Antibody Fv design against a BrnT family toxin

A lone tryptophan marks this site on a BrnT family toxin, sitting on a strand near small hydrophobic side chains and a stretch rich in lysine.

The target sequence is: MRIGDFEWDDGNVLHLALGHGIEPDEAEEVLAIAPLVRKTKKGHYAAFGRTQAGRLLVIVFEKRASERVRVITGWDMSGTERRYYQSARRGAGP

The starting Fv is: VH: QVQLQQWGAGLLKPSETLSLTCAVYGGSFSGYDWSWIRQPPGKGLEWIGEISHSGSTDYNPSLKSRVTMSVDTSKNQFSLKVSSVTAADTAVYFCARLGFGPQWIPVWGKGTTVTVSS VL: QSVLTQPPSASGTPGQRVSISCSGSSSTIRGNDVWWYQQLPGTAPKLLIFFDEMRPSGVPDRFSGSKSGTSASLAISGLRSEDEADYYCAAWDARTSSQVFGTGTKVTVL

Predicted structure:
Amino acid sequence: MRIGDFEWDDGNVLHLALGHGIEPDEAEEVLAIAPLVRKTKKGHYAAFGRTQAGRLLVIVFEKRASERVRVITGWDMSGTERRYYQSARRGAGP
Amino acid sequence: QVQLQQWGAGLLKPSETLSLTCAVYGGSFSGYDWSWIRQPPGKGLEWIGEISHSGSTDYNPSLKSRVTMSVDTSKNQFSLKVSSVTAADTAVYFCARLGFGPQWIPVWGKGTTVTVSS
Amino acid sequence: QSVLTQPPSASGTPGQRVSISCSGSSSTIRGNDVWWYQQLPGTAPKLLIFFDEMRPSGVPDRFSGSKSGTSASLAISGLRSEDEADYYCAAWDARTSSQVFGTGTKVTVL
């Protein structure tokens, strides 16, 4: 999947930071570093991936025109999500 | 842990308006969609619709003309109205968060039985 | 009206495997993640499976989900009497911008 630009405003920045402790840079890293992407409801996507620091996140986003994305929410992977991610990405090393 | 408490009138006459409210405790109201689902006696689940914290709605197309949902963010509450009820609207009504994430485990209210008399 | 069709019933004896199908369409099952719910009598539904195949914490691994094309399946291996319940698949319908629940399957343990 190719990502051109990210759409950030006060709404989604504050939601990620205050609700989940996630900075915009962390969400961008997840989407940039070979994420495992699944479709979810309302035409959204869930990206399972890790930050450069090794933090394992799920980032929910929607696609915009010209390969732009808007991040909607995100969270640290649960145990089940980590096992899913690691199993599906076998051979993907640090 | 997020919990949902719901209330509203349980007995209605035909043509009245059903009105239910759901309050959210122990978690964030913002950033989620909040849903209503009903289940007639002995039958399956029927999604009525959902409302975002900002007031944006999606409704079941078969019910859309009679359904209104609203939010009260100051009270962490969301509400359902169904106008012009008939016996076909008799059901258990659930409020729920059918969201994502660590919230991928949906949170459901306990249900409110609504009976529309004949 | 969008429909996710399930068999009305399924049964097995303790220890057996029971499978429940969920038939949908390109706008539901093929295009969106499938969720499965268990509903015990008189209670709200409980999530068993999300994202087609993932189990939330606390759900035994004898429950498994799969998806192929426009159909999904829930399997219950090692059937137990406590599994006697109604089971619903669910998916977003992209054509109508609505959540759809399956018609429901009553599982009986003989």

All structures and outcomes here are computed rather than measured, with changes in binding taken from how a structure prediction model rates each interface. Numbering runs sequentially along each chain, without an antibody scheme. Binder residues are marked heavy-chain or light-chain, and unmarked residues belong to the target.

At the start, heavy-chain D33, E50 and D58 form salt bridges in the K41 and K42 region, and light-chain D52 pairs with R38. In CDR-H3, heavy-chain F100 and W104 lie against the tryptophan, W75. Each variant is built on the incumbent, the best design so far, and compared with it.

The first variant combines heavy-chain S30->A/G101->N with light-chain F50->M/R55->G. The serine has no lasting contact, the glycine grazes W75 and E81, the framework phenylalanine grazes T80 and E81, and the arginine backbone hydrogen-bonds to T80. It scores far below the start. The model cannot place it with confidence, so there are no contacts to explain the drop.

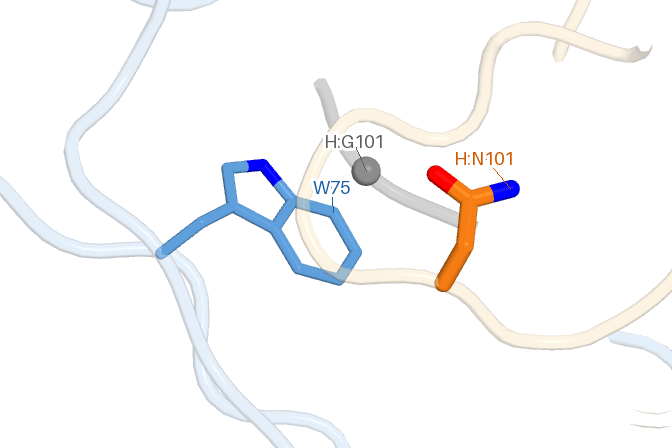
Heavy-chain G101->N is laid onto the earlier pose near W75, with the old side chain gray, the new one orange and the target blue. Each close-up shows one of several predicted models, with close polar atoms joined by dashes; the text counts only contacts that most of the models share.

Next come heavy-chain G31->Y in CDR-H1 and light-chain M54->L in CDR-L2. The glycine only brushes H15, while the methionine rests on F48 and Y84. The result is a predicted gain, and both mutations carry forward. The tyrosine lies against G11 and H15 and hydrogen-bonds to the G11 backbone, the leucine keeps Y84, and heavy-chain W104 adds contacts with A46 and E81. Broader coverage of the helix may help, though neither mutation is tested alone.

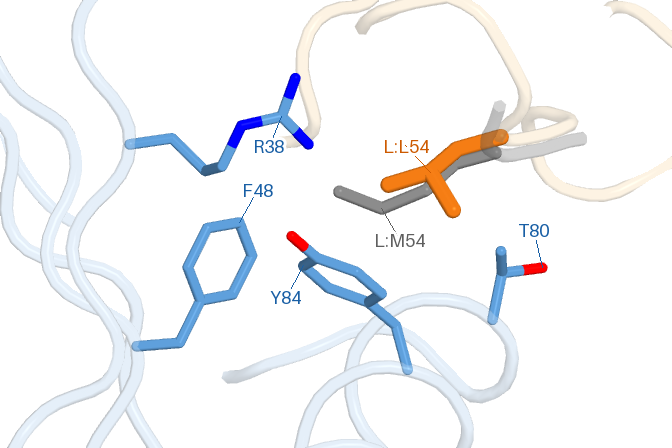
Light-chain M54->L appears with R38, F48, T80 and Y84.

Heavy-chain E50->G/F100->H/W104->L is paired with light-chain W92->F. The glutamate and the light-chain tryptophan engage K41 and K42, and the phenylalanine touches H44 and V60. The heavy-chain tryptophan covers A46, V60 and W75 and bonds to E81. This variant is much less likely to bind, by the model, and has no reliable pose. Removing a charge partner while shrinking several aromatics probably strips too much from the core.

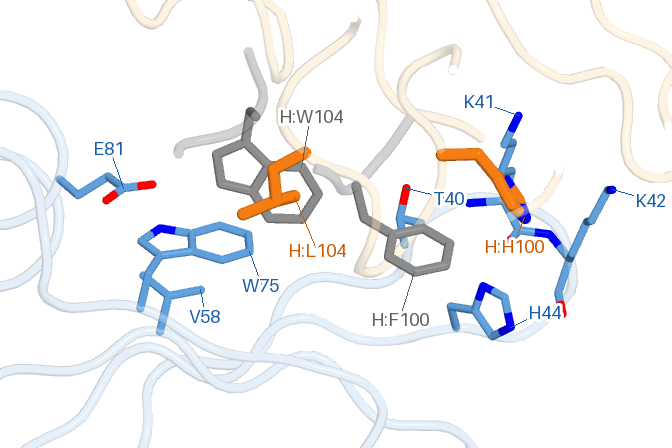
Heavy-chain F100->H/W104->L is overlaid on the earlier pose beside K41, H44, W75 and E81.

Light-chain D33->V/A94->D changes a CDR-L1 aspartate that now only skims K39, T40 and K41, and a CDR-L3 alanine with no steady partner. It comes out ahead in the prediction and becomes the incumbent. The valine packs against R38 and T40, with a backbone-to-backbone hydrogen bond to K39. The new aspartate forms a salt bridge with K39, which also bonds to light-chain N32. Plausibly, the acid now sits where it can reach a lysine, leaving a nonpolar group against the strand.

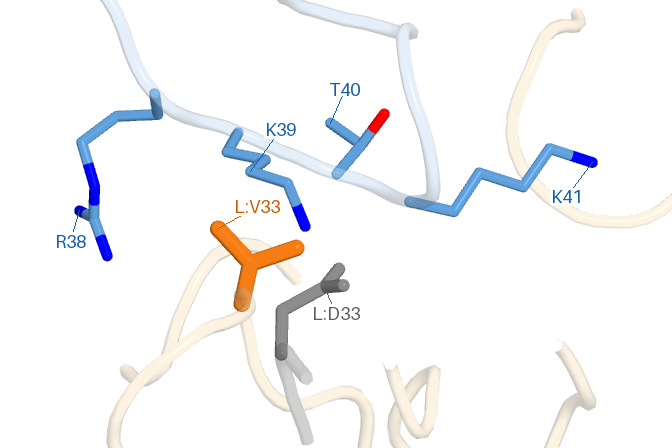
Light-chain D33->V is shown along R38, K39, T40 and K41.

In heavy-chain S28->H/Y32->T/E50->Y/G101->W, the outgoing serine grazes H15, the tyrosine hydrogen-bonds to it, the glutamate pairs with K41 and K42, and the glycine brushes W75. The variant is a poorer predicted binder. The new tryptophan reaches V60 and T73 and the new tyrosine bonds to K41, but the threonine loses H15 and heavy-chain D58 releases K42. The added packing apparently fails to repay the lost polar contacts.

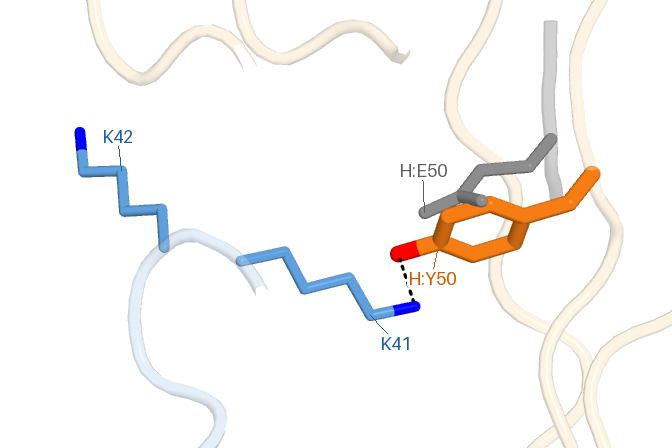
Heavy-chain E50->Y is drawn with K41 and K42.

Heavy-chain Y31->G/F100->Y removes a ring touching G11, N12 and R70, and adds a hydroxyl to one lying among T40, K41, H44 and V60. It scores about level with the incumbent, which stays. Heavy-chain Y100 gains a hydrogen bond to H44, while CDR-H1 largely lets go of the region around H15. The effects may cancel, or both may be small.

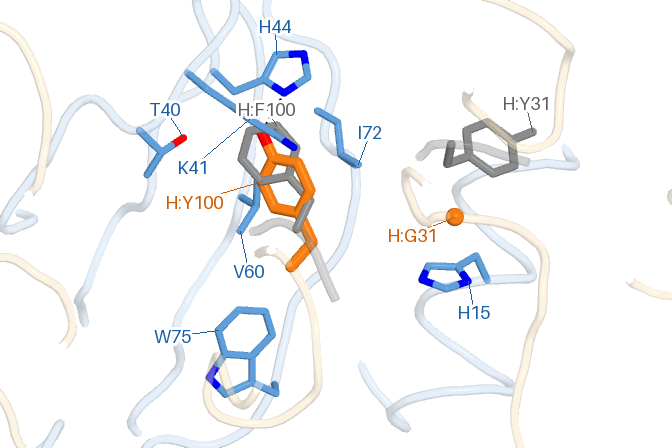
Heavy-chain Y31->G/F100->Y appears with H15, T40, K41, H44 and V60.

Another variant joins heavy-chain F100->L/P102->L/Q103->L to light-chain N32->S. The phenylalanine fills the space by H44 and V60, the proline grazes W75, the glutamine rests on W75, and the asparagine bonds to K39. A large predicted loss follows. The pose shifts, and although heavy-chain L102 reaches F48 and W75, heavy-chain L100 hardly meets the ring's former neighbors. Leucine may be too small for that space, but the other mutations could also move the binder.

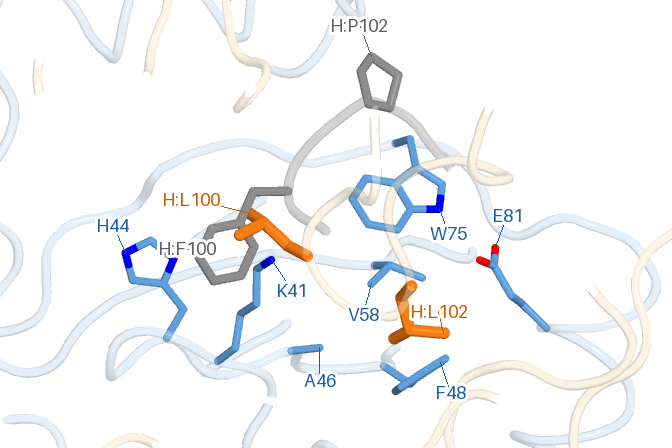
Heavy-chain F100->L/P102->L is shown among K41, H44, F48 and W75.

Heavy-chain P102->A and light-chain G31->L alter residues in glancing contact with W75 and K39, respectively. The prediction is essentially unchanged, and neither is kept. Both replacements remain at the fringe of the interface, which suggests some tolerance at these positions.

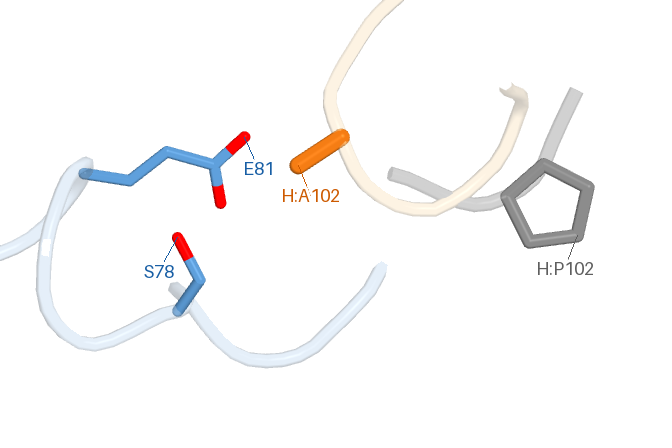
Heavy-chain P102->A appears near S78 and E81, with the old binder laid onto the new pose.

With heavy-chain Y31->N and light-chain W92->Q, amides replace the tyrosine on G11, N12 and R70 and the CDR-L3 tryptophan on K41 and K42. This variant scores below the incumbent. The asparagine still finds hydrogen bonds, to R70 and the G11 backbone. The glutamine packs only against K41, and K42 loses its salt bridges to heavy-chain E50 and D58. The broad tryptophan ring may help hold that flexible lysine toward the acids.

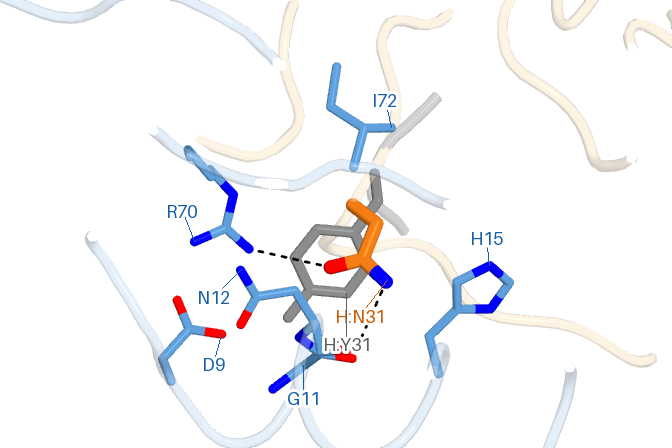
Heavy-chain Y31->N is drawn with G11, N12, H15 and R70.

Heavy-chain Y31->G/E50->N removes the same tyrosine and neutralizes the CDR-H2 glutamate paired with K41 and K42. It comes out far behind in the prediction. The asparagine scarcely reaches K41, and the bridges from heavy-chain D58 to K42 and light-chain D52 to R38 also disappear. Since the same glycine is tolerated alongside heavy-chain Y100, the missing glutamate is the likelier cause.

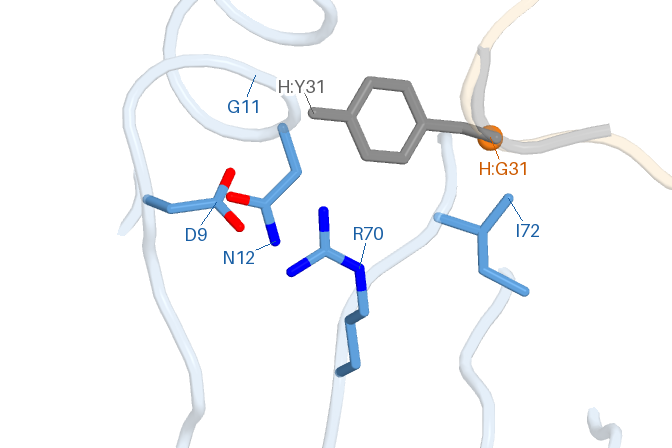
Heavy-chain Y31->G is shown beside G11, N12, R70 and I72.

Heavy-chain F100->Y/Q103->G revisits the phenylalanine among T40, K41, H44 and V60, and removes the glutamine side chain resting on W75. The variant is more likely to bind, by the model, and takes over as incumbent. The tyrosine keeps most of the packing and hydrogen-bonds to T40 and H44, while the glycine only skims W75 and E81. A ring with a polar tip seems to suit this partly polar pocket, and the glycine may help the loop settle.

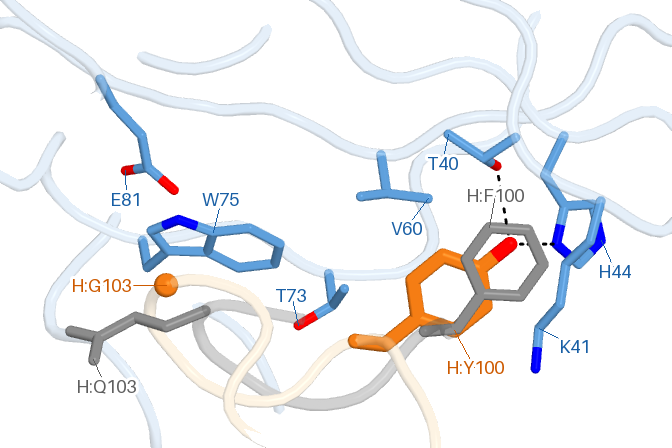
Heavy-chain F100->Y/Q103->G appears with T40, H44, V60, W75 and E81.

Heavy-chain Y32->E/D58->S comes with light-chain N32->R/D52->G. The tyrosine now brushes H20 and the asparagine rests on T40, while the heavy-chain and light-chain aspartates pair with K42 and R38, respectively. This is a much poorer predicted binder. Those salt bridges vanish, and the new arginine lands close to the like charge of K39. Removing acids and adding a base opposite this positive stretch probably both contribute.

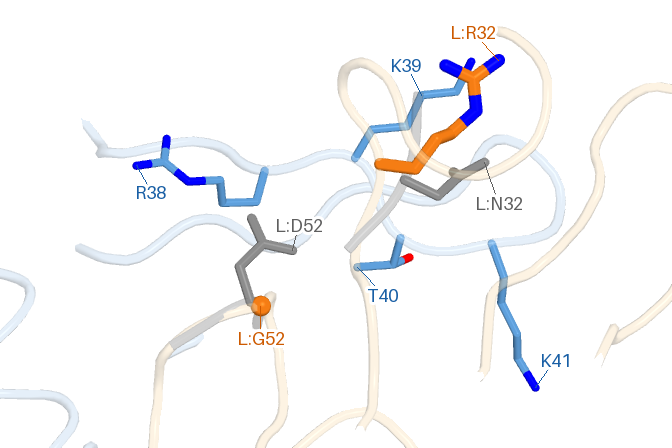
Light-chain N32->R/D52->G is drawn along R38, K39, T40 and K41.

Heavy-chain Y100->F and light-chain D94->T take away the hydroxyl bonded to T40 and H44 and the carboxylate paired with K39. The variant scores far below the incumbent. The phenylalanine still touches H44 and V60, but the threonine hardly reaches K39, and light-chain V33 loses its backbone bond there. These polar links appear to align the binder along the strand, though their separate shares are unknown.

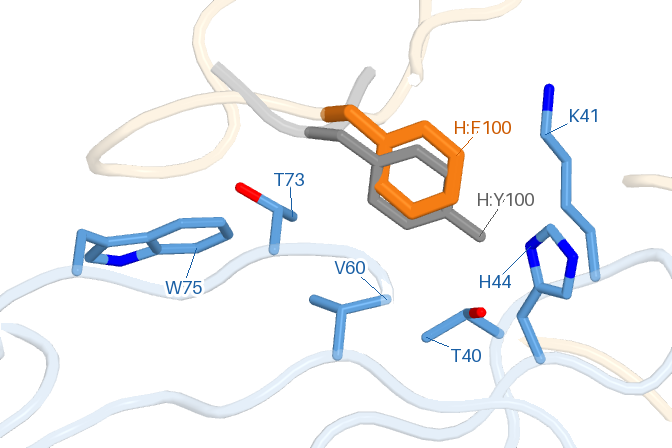
Heavy-chain Y100->F is shown among T40, K41, H44 and V60.

Heavy-chain D33->Y/G101->S is combined with light-chain T28->N/S97->D. The CDR-H1 aspartate forms salt bridges with K41 and K42, the glycine grazes W75, and neither light-chain residue has a lasting contact. It scores above the incumbent and replaces it. The tyrosine packs against K41, K42 and H44, while the other new residues add no contacts. With heavy-chain E50 and D58 still supplying charge, a ring along the lysines' hydrocarbon stems may be worth more than another acid.

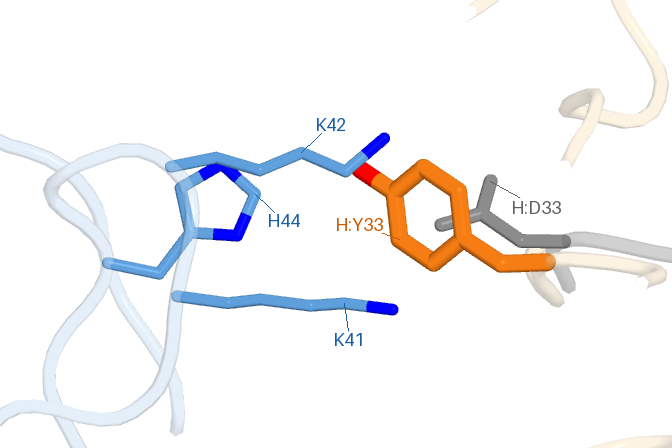
Heavy-chain D33->Y appears beside K41, K42 and H44.

Heavy-chain G103->H/W104->I accompanies light-chain L54->I/D94->W. The glycine skims W75 and E81, and the tryptophan spans T40, A46, V60 and W75 while bonding to E81. The leucine rests on T80 and Y84, and the aspartate pairs with K39. The predicted loss is large, and no dependable pose emerges. Isoleucine has neither the breadth nor the side-chain hydrogen-bond donor of tryptophan, which may matter along with the missing acid.

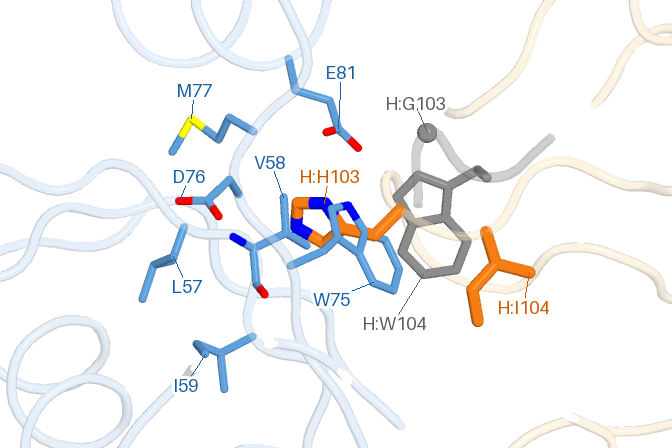
Heavy-chain G103->H/W104->I is laid onto the earlier pose near V58, W75 and E81.

Heavy-chain S101->T and light-chain N32->G change a serine that brushes W75 and an asparagine now only lightly touching K39, T40 and K41. The pair comes out far behind in the prediction. The threonine stays marginal and the glycine backbone bonds to R38, but light-chain V33 loses its backbone bond to K39 and heavy-chain W104 leaves T40 and A46. One or both original residues may shape their loops despite making little contact.

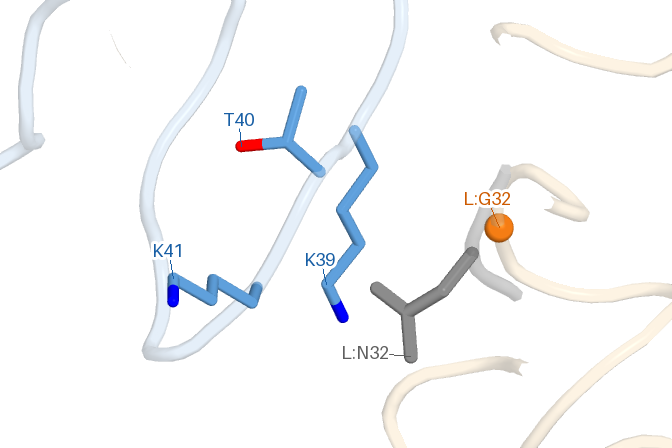
Light-chain N32->G is drawn with K39, T40 and K41.

The best design overall carries heavy-chain G31->Y/D33->Y/F100->Y/G101->S/Q103->G and light-chain T28->N/D33->V/M54->L/A94->D/S97->D. It is a far better predicted binder than the start, with a confidently modelled interface.

Its sequence is: VH: QVQLQQWGAGLLKPSETLSLTCAVYGGSFSYYYWSWIRQPPGKGLEWIGEISHSGSTDYNPSLKSRVTMSVDTSKNQFSLKVSSVTAADTAVYFCARLGYSPGWIPVWGKGTTVTVSS VL: QSVLTQPPSASGTPGQRVSISCSGSSSNIRGNVVWWYQQLPGTAPKLLIFFDELRPSGVPDRFSGSKSGTSASLAISGLRSEDEADYYCAAWDDRTDSQVFGTGTKVTVL

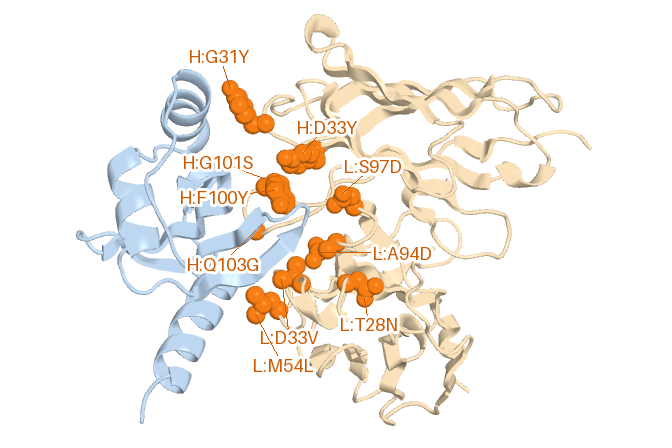
The whole final complex shows the target in pale blue and the binder in pale orange, with side chains that differ from the start as orange spheres.

The predictions favor a binder that meets the basic stretch from R38 to K42 with well-placed acids: light-chain D52 at R38, light-chain D94 at K39, heavy-chain E50 at K41 and K42, and heavy-chain D58 at K42. Between those charges they favor packing, with heavy-chain Y33 and light-chain W92 against the lysines and light-chain V33 and F51 along the strand.

In CDR-H3, the preference is for large aromatics that can also hydrogen-bond, with heavy-chain Y100 at T40 and H44 and heavy-chain W104 across A46, V60, W75 and E81. Heavy-chain Y31 and light-chain L54 cover the flanking helices. Because the mutations come in groups, each single assignment remains an inference. The predictions argue against removing the paired acids, shrinking the central aromatics, placing positive charge near K39, or assuming that lightly touching residues such as light-chain N32 and heavy-chain S101 are free to change.